A histidine on one helix of the target, a bacterial DUF2795 domain-containing protein, lies amid the site considered here, with aromatic, aliphatic and acidic side chains of an 88-residue helical minibinder gathered around it. All structures and binding outcomes below come from computational prediction, and none has been measured.

Target sequence: MPEFYPPEPESDKKYPFGTKAILSVFKETKFPITRQEILQNYGNKEVEYKTGETMKVSEIFGDTKVDKFNSPDDLVQVFHEKLSQQ

Starting binder sequence: MSAKEKLRELLEKFSKDPSIENFREIMYFLYYNGGFDEEIIYMDYVRKNPDKFRSLLRRLEEEGIFEDEKYKEAASIALHLIRVALNQ

Here is the predicted structure of the unmutated complex.
Amino acid sequence: MPEFYPPEPESDKKYPFGTKAILSVFKETKFPITRQEILQNYGNKEVEYKTGETMKVSEIFGDTKVDKFNSPDDLVQVFHEKLSQQ
Amino acid sequence: MSAKEKLRELLEKFSKDPSIENFREIMYFLYYNGGFDEEIIYMDYVRKNPDKFRSLLRRLEEEGIFEDEKYKEAASIALHLIRVALNQ
Repeated sequence: MPEFYPPEPESDKKYPFGTKAILSVFKETKFPITRQEILQNYGNKEVEYKTGETMKVSEIFGDTKVDKFNSPDDLVQVFHEKLSQQ
Repeated sequence: MSAKEKLRELLEKFSKDPSIENFREIMYFLYYNGGFDEEIIYMDYVRKNPDKFRSLLRRLEEEGIFEDEKYKEAASIALHLIRVALNQ
């Protein structure tokens, strides 16, 4: 039976990227949170969404039609919707 | 092998054998190596296999896979992505 262990990382990166990066920014956040509060409190935070590429939280959430985020899932949804438009 | 190619290989392995063990391998790969592009590949696979992943979620809850601290954060990310994929 093969031993189940985490795969070795393919790079030396030791900081979060992708969805874990966006959720790391919001780990102390109480939900629900509004888009306005996100922009005011987190807008200048940078998120590495893939190796070597960042966006600010304000760039991710600034022009979404979603005004209220009830859970981390709502953040992830908007994050992926925004990046799919790129 | 790129991260995208490795993820597709792991998804193919899971397609042939949808065990909890093979899902854990995907989960850890996404956690340590996955950025936006890999997350999209995974979510597209989830959207194409919705009943499989609803069934998987029930099995994961029954078997207590998320009790181990080693797996907890990786599992949380993978589950957020499943829920988002299936609610669209």

That histidine is target His80; the binder happens to have a His80 too. Every variant edits the binder and is compared with the working design, the best so far, which is initially the starting sequence.

What happens on changing glutamate 39 to isoleucine, in helix 3?

Result: The variant is predicted to bind much more weakly and is set aside. Binder Glu39 lies against target Gly18, Thr19 and His80, and hydrogen bonds to the Thr19 backbone and the Thr19 and His80 side chains. An isoleucine side chain can form none of these bonds, a likely cause of the loss, although the variant cannot be placed reliably on the target.

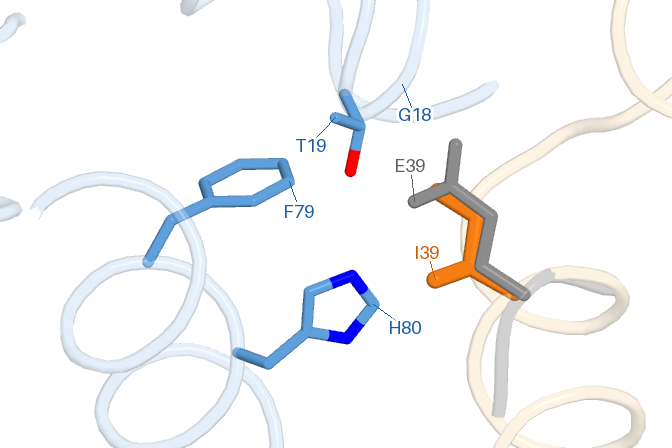
Glutamate 39 to isoleucine, overlaid on the earlier design's pose, with the old side chain gray, the new one orange, and target Gly18, Thr19, Phe79 and His80 blue. In every panel, a dashed line is a polar contact in that particular model; a bond that most other predictions lack is treated as absent in the text.

How does the design respond to changing leucine 81 to valine, in helix 5?

Result: This edit is predicted to impair binding severely, so leucine stays. Binder Leu81 touches target Thr19 and His80, while the shorter valine reaches only Thr19. Binder Glu39 also stops packing against target His80, which suggests that leucine helps organize this patch. A new contact between binder Tyr71 and target Tyr5 does not compensate.

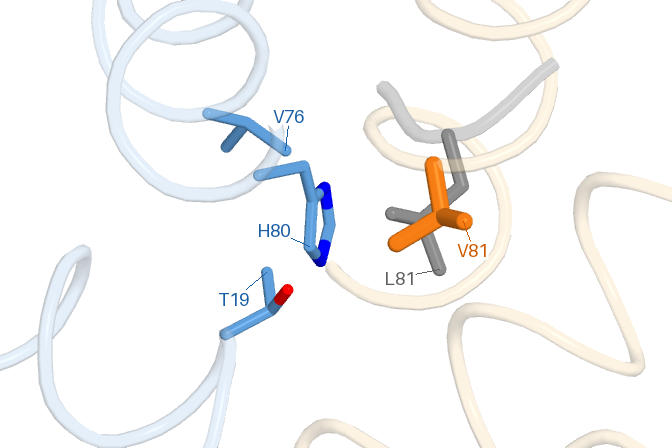
Leucine 81 to valine, beside target Thr19, Val76 and His80.

What follows from changing alanine 3 to valine in helix 1, together with arginine 83 to methionine in helix 5?

Result: Weaker binding is predicted, and neither edit is kept. Binder Arg83 rests against target Asp73 and forms a salt bridge with it, whereas uncharged methionine only grazes it. Position 3 has no persistent target contact in either form. The lost charge pair is the likelier cause, but the edits are not tested separately.

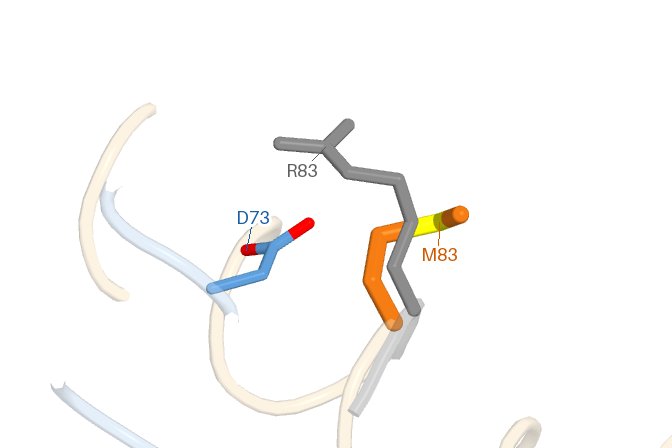
Arginine 83 to methionine, beside target Asp73.

What is the effect of changing aspartate 37 to phenylalanine, in helix 3?

Result: The variant is predicted to bind more weakly and is dropped. Binder Asp37 forms a salt bridge with target Lys50. Phenylalanine still lies against that lysine, but nonpolar contact seems a poor exchange for a complementary charge.

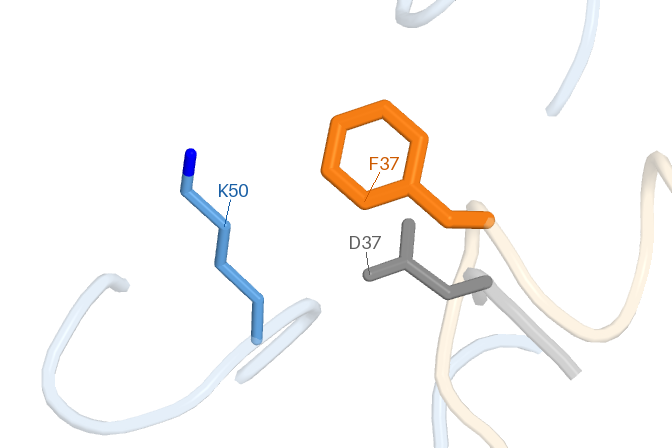
Aspartate 37 to phenylalanine, beside target Lys50.

How does changing glutamate 39 to aspartate, in helix 3, affect the design?

Result: It is predicted to impair binding greatly, and glutamate remains. Aspartate keeps the hydrogen bonds to target Thr19 and its backbone, but loses the bond to target His80 and the packing against Gly18, Thr19 and His80. Binder Ile77 also loses contact with target Thr19, as does binder Leu81 with target His80. Since the charge is unchanged, glutamate's extra methylene group probably supplies the reach to engage threonine and histidine together.

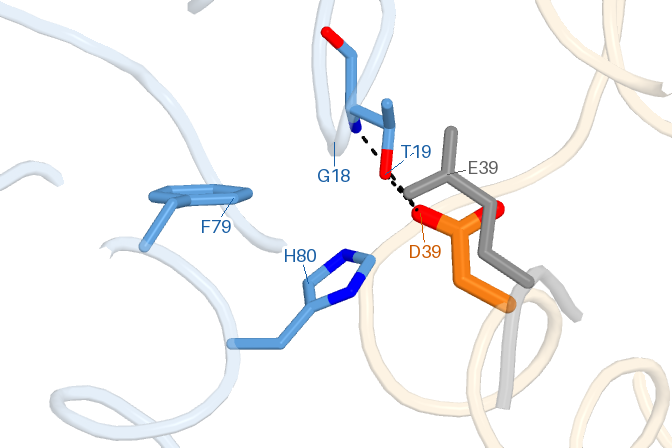
Glutamate 39 to aspartate, among target Gly18, Thr19, Phe79 and His80.

What comes of changing glutamine 88 to lysine, at the binder's C terminus?

Result: Predicted binding is about the same, and the working design stands. Binder Gln88 only brushes target Gln77 and Glu81, and lysine finds no lasting partner. A nearby acidic residue evidently does not guarantee a salt bridge, perhaps because a chain end moves freely.

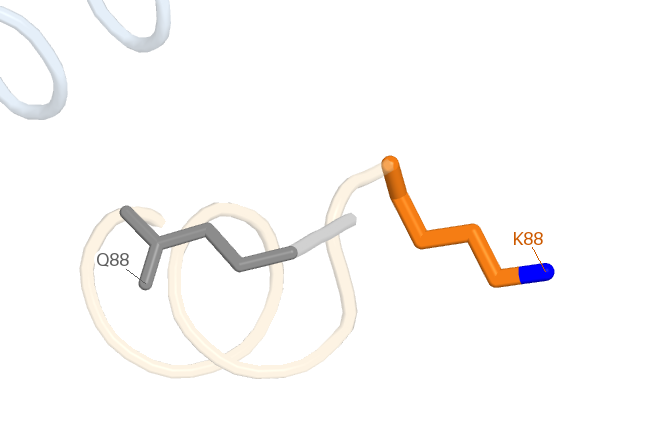
Glutamine 88 to lysine, with the old binder overlaid on the new pose and no target residue near enough to draw.

How does the binder fare on changing tyrosine 32 to leucine, in helix 2?

Result: It is predicted to bind about as tightly as before, and tyrosine is retained. Binder Tyr32 sits against target Pro9, while leucine makes only glancing contact with target Glu10, Ser11 and Lys20. Aromatic rings often pair well with proline, but this particular contact appears to contribute little.

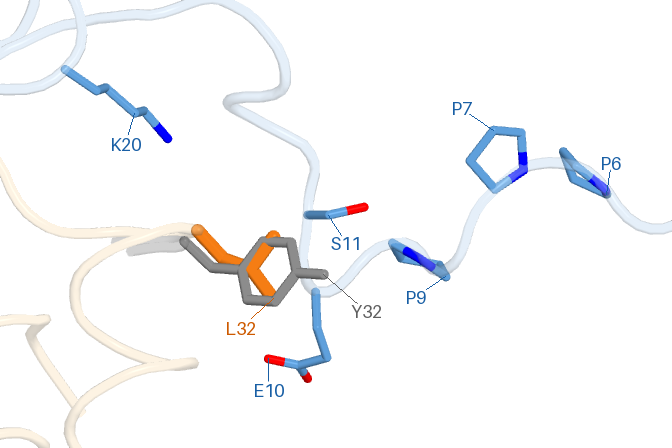
Tyrosine 32 to leucine, near target Pro6, Pro7, Pro9, Glu10, Ser11 and Lys20.

What happens when tyrosine 31 to glutamate, in helix 2, is combined with histidine 80 to asparagine, in helix 5?

Result: The pair is predicted to impair binding and is discarded. Binder Glu31 preserves the backbone hydrogen bond to target Lys20 but lacks tyrosine's packing against it. Binder Asn80 likewise preserves the hydrogen bond to target Asp73, but gives up the histidine ring's contacts with target Leu23, Pro72 and Asp73. Binder Arg83 also ceases to pack against Asp73. The hydrogen bonds alone seem insufficient, although this variant cannot apportion the loss between the edits.

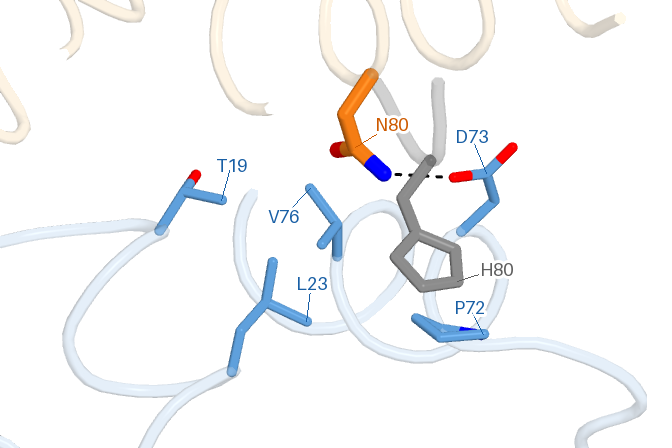
Binder histidine 80 to asparagine, among target Thr19, Leu23, Pro72, Asp73 and Val76.

What about tyrosine 28 to tryptophan in helix 2, along with valine 84 to alanine in helix 5?

Result: This variant is predicted to bind more weakly, so both edits are left behind. Either ring at position 28 contacts target Pro6. Binder Val84 nestles against target Asp73, Val76 and Gln77, and alanine holds none of those contacts. Packing also disappears between binder His80 and target Leu23 and Pro72, and between binder Arg83 and target Asp73. A smaller residue at 84 may unseat helix 5, though a contribution from tryptophan cannot be excluded.

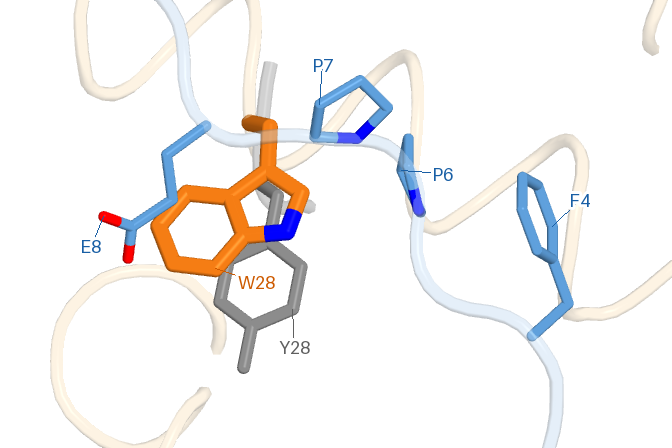
Tyrosine 28 to tryptophan, near target Phe4, Pro6, Pro7 and Glu8.

What does changing leucine 81 to isoleucine do in helix 5?

Result: Binding is predicted to weaken, and leucine again stays. Like valine, isoleucine touches target Thr19 but misses target His80, and binder Glu39 loses its packing against that histidine. Isoleucine and leucine are the same size, so shape probably matters: both replacements branch next to the backbone, whereas leucine carries its bulk farther out.

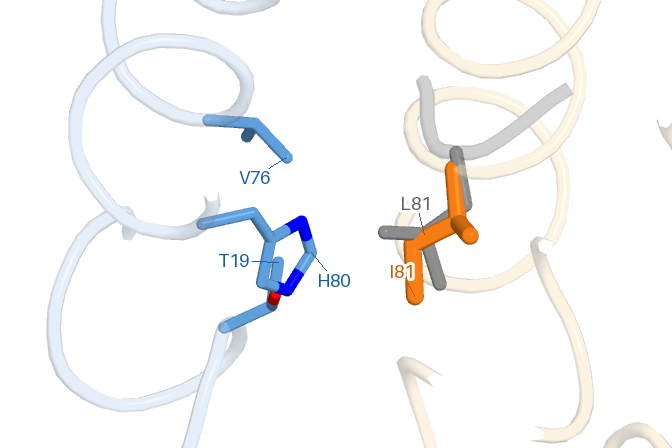
Leucine 81 to isoleucine, beside target Thr19, Val76 and His80.

What is the outcome of changing binder histidine 80 to tyrosine, in helix 5?

Result: The variant is predicted to bind far more weakly and is rejected. Histidine fits against target Leu23, Pro72 and Asp73 while hydrogen bonding to Asp73. With tyrosine, no trustworthy arrangement of the complex emerges, so its contacts are unknown. The longer ring may be unable to provide the same combination of fit and hydrogen bonding.

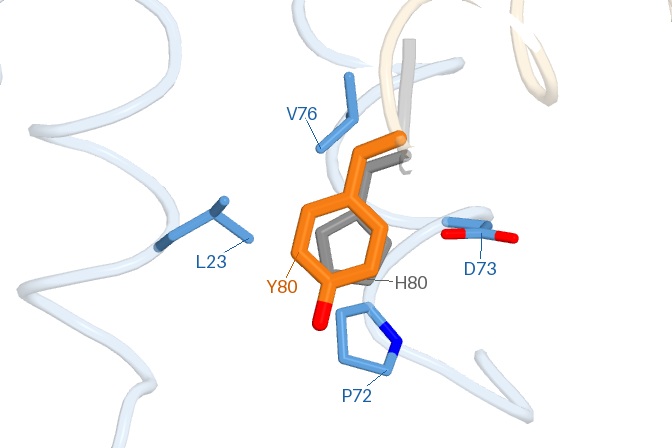
Binder histidine 80 to tyrosine, with target Leu23, Pro72, Asp73 and Val76.

How does the design respond to changing phenylalanine 53 to methionine, in helix 4?

Result: The edit is predicted to improve binding, and this variant becomes the working design. Neither residue makes sustained contact with the target, so the contacts do not explain the gain. An adjustment of the binder's internal packing is one possibility.

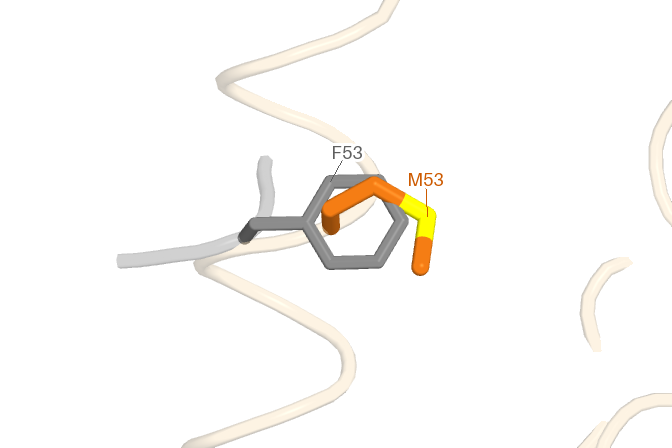
Phenylalanine 53 to methionine, with no target residue close enough to show.

With Met53 in place, what follows from changing tyrosine 31 to aspartate, in helix 2?

Result: Predicted binding is essentially unchanged, and the edit is not adopted. Tyrosine's packing against target Lys20 gives way to a salt bridge with the same lysine, while binder Lys70 loses contact with target Tyr5. The gains and losses may cancel. Tolerance of an acid here hints that asparagine 80 is the costlier edit in the earlier pairing with glutamate 31, without proving it.

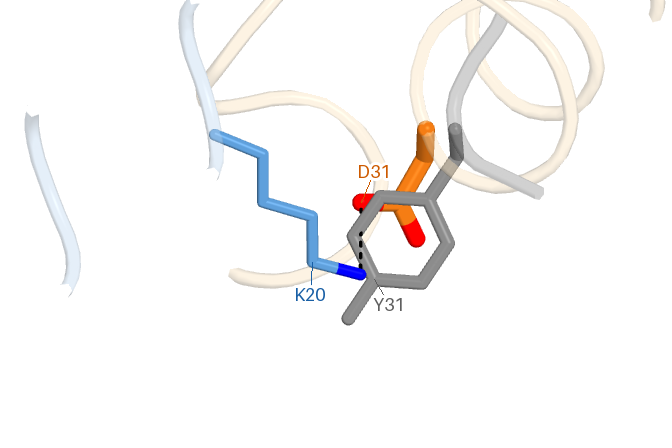
Tyrosine 31 to aspartate, beside target Lys20.

What is the effect of changing asparagine 87 to arginine, in helix 5?

Result: The variant is predicted to bind more tightly, and Arg87 joins Met53 in the working design. Asparagine has no stable contact with the target. Arginine extends along target Asp73 and Gln77, forms a salt bridge with Asp74 and hydrogen bonds to Gln77. Its length and positive charge appear well matched to this acidic stretch of helix.

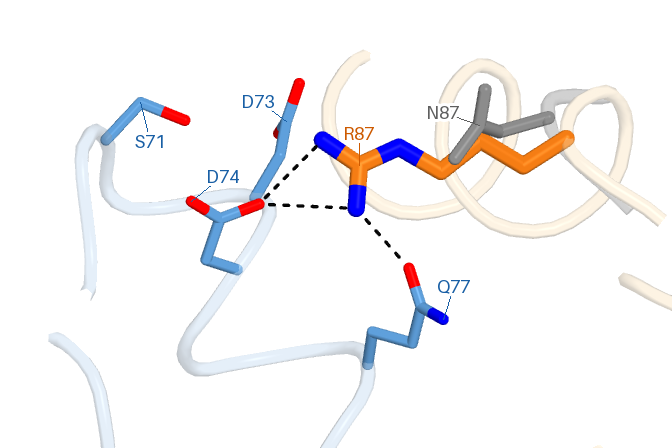
Asparagine 87 to arginine, near target Ser71, Asp73, Asp74 and Gln77.

What comes of changing glutamate 21 to aspartate in helix 2 and glutamate 63 to glutamine in helix 4?

Result: Little difference in binding is predicted, so the working design keeps both glutamates. The variant loses the faint contact of binder Glu21 with target Tyr5, the packing of binder Glu63 against target Met1, and that of binder Tyr71 against Tyr5. These contacts with the target's N-terminal segment seem dispensable.

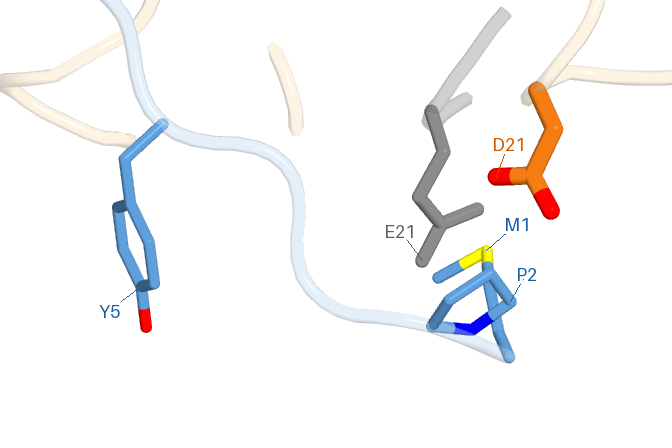
Glutamate 21 to aspartate, near target Met1, Pro2 and Tyr5.

What happens on changing glutamate 21 to leucine in helix 2 and isoleucine 40 to glutamate in helix 3?

Result: Together the edits are predicted to improve binding, and both are carried forward. Where binder Glu21 only skims target Tyr5, leucine settles against target Phe4, a natural nonpolar partner. Binder Glu40 maintains isoleucine's contact with target His80 and adds a hydrogen bond to it. Either change could help, and neither is tested alone.

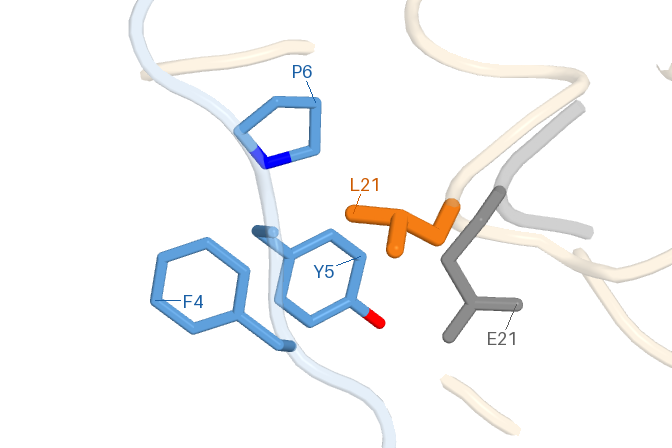
Glutamate 21 to leucine, near target Phe4, Tyr5 and Pro6.

The best design overall therefore combines glutamate 21 to leucine, isoleucine 40 to glutamate, phenylalanine 53 to methionine and asparagine 87 to arginine. It is predicted to bind much more tightly than the starting design, and its interface is modelled with confidence.

Final binder sequence: MSAKEKLRELLEKFSKDPSILNFREIMYFLYYNGGFDEEEIYMDYVRKNPDKMRSLLRRLEEEGIFEDEKYKEAASIALHLIRVALRQ

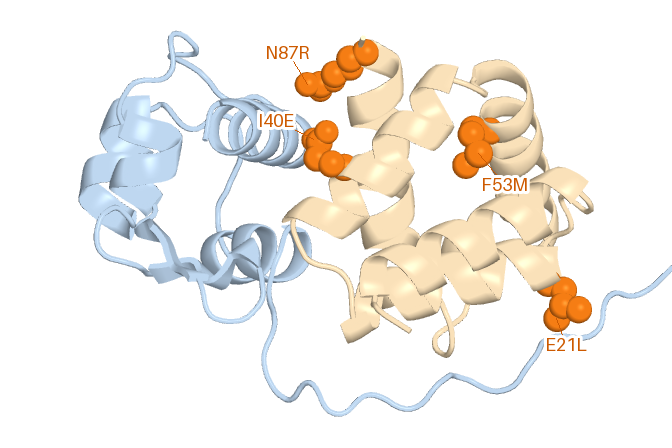
The whole final complex, with the target pale blue, the binder pale orange and the side chains that differ from the start as orange spheres.

Against this target, the predictions favor a binder that engages target Thr19 and His80 together. Glutamate at binder position 39 has the reach to hydrogen bond to both. Leucine is preferred at 81, although it is not among the steady contacts of the final complex. Binder Phe36 and Met43 also flank target His80, and Phe36 pairs its backbone with target Tyr49, but neither position is tested.

Along the target helix bearing Asp73 and Asp74, the predictions favor histidine at binder position 80, arginine at 83 and 87, and valine at 84, with the evidence for 83 and 84 coming from paired edits. They also favor aspartate at 37 facing target Lys50, leucine at 21 jointly with glutamate at 40, and methionine at 53, away from the interface. Binder positions 31, 32, 63 and 88 tolerate some substitution without predicted gain.

The changes to avoid, on these predictions, are a shorter or nonpolar side chain at binder position 39, branching next to the backbone at 81, tyrosine at 80, and trading the salt bridge at 37, and probably that at 83, for a nonpolar side chain.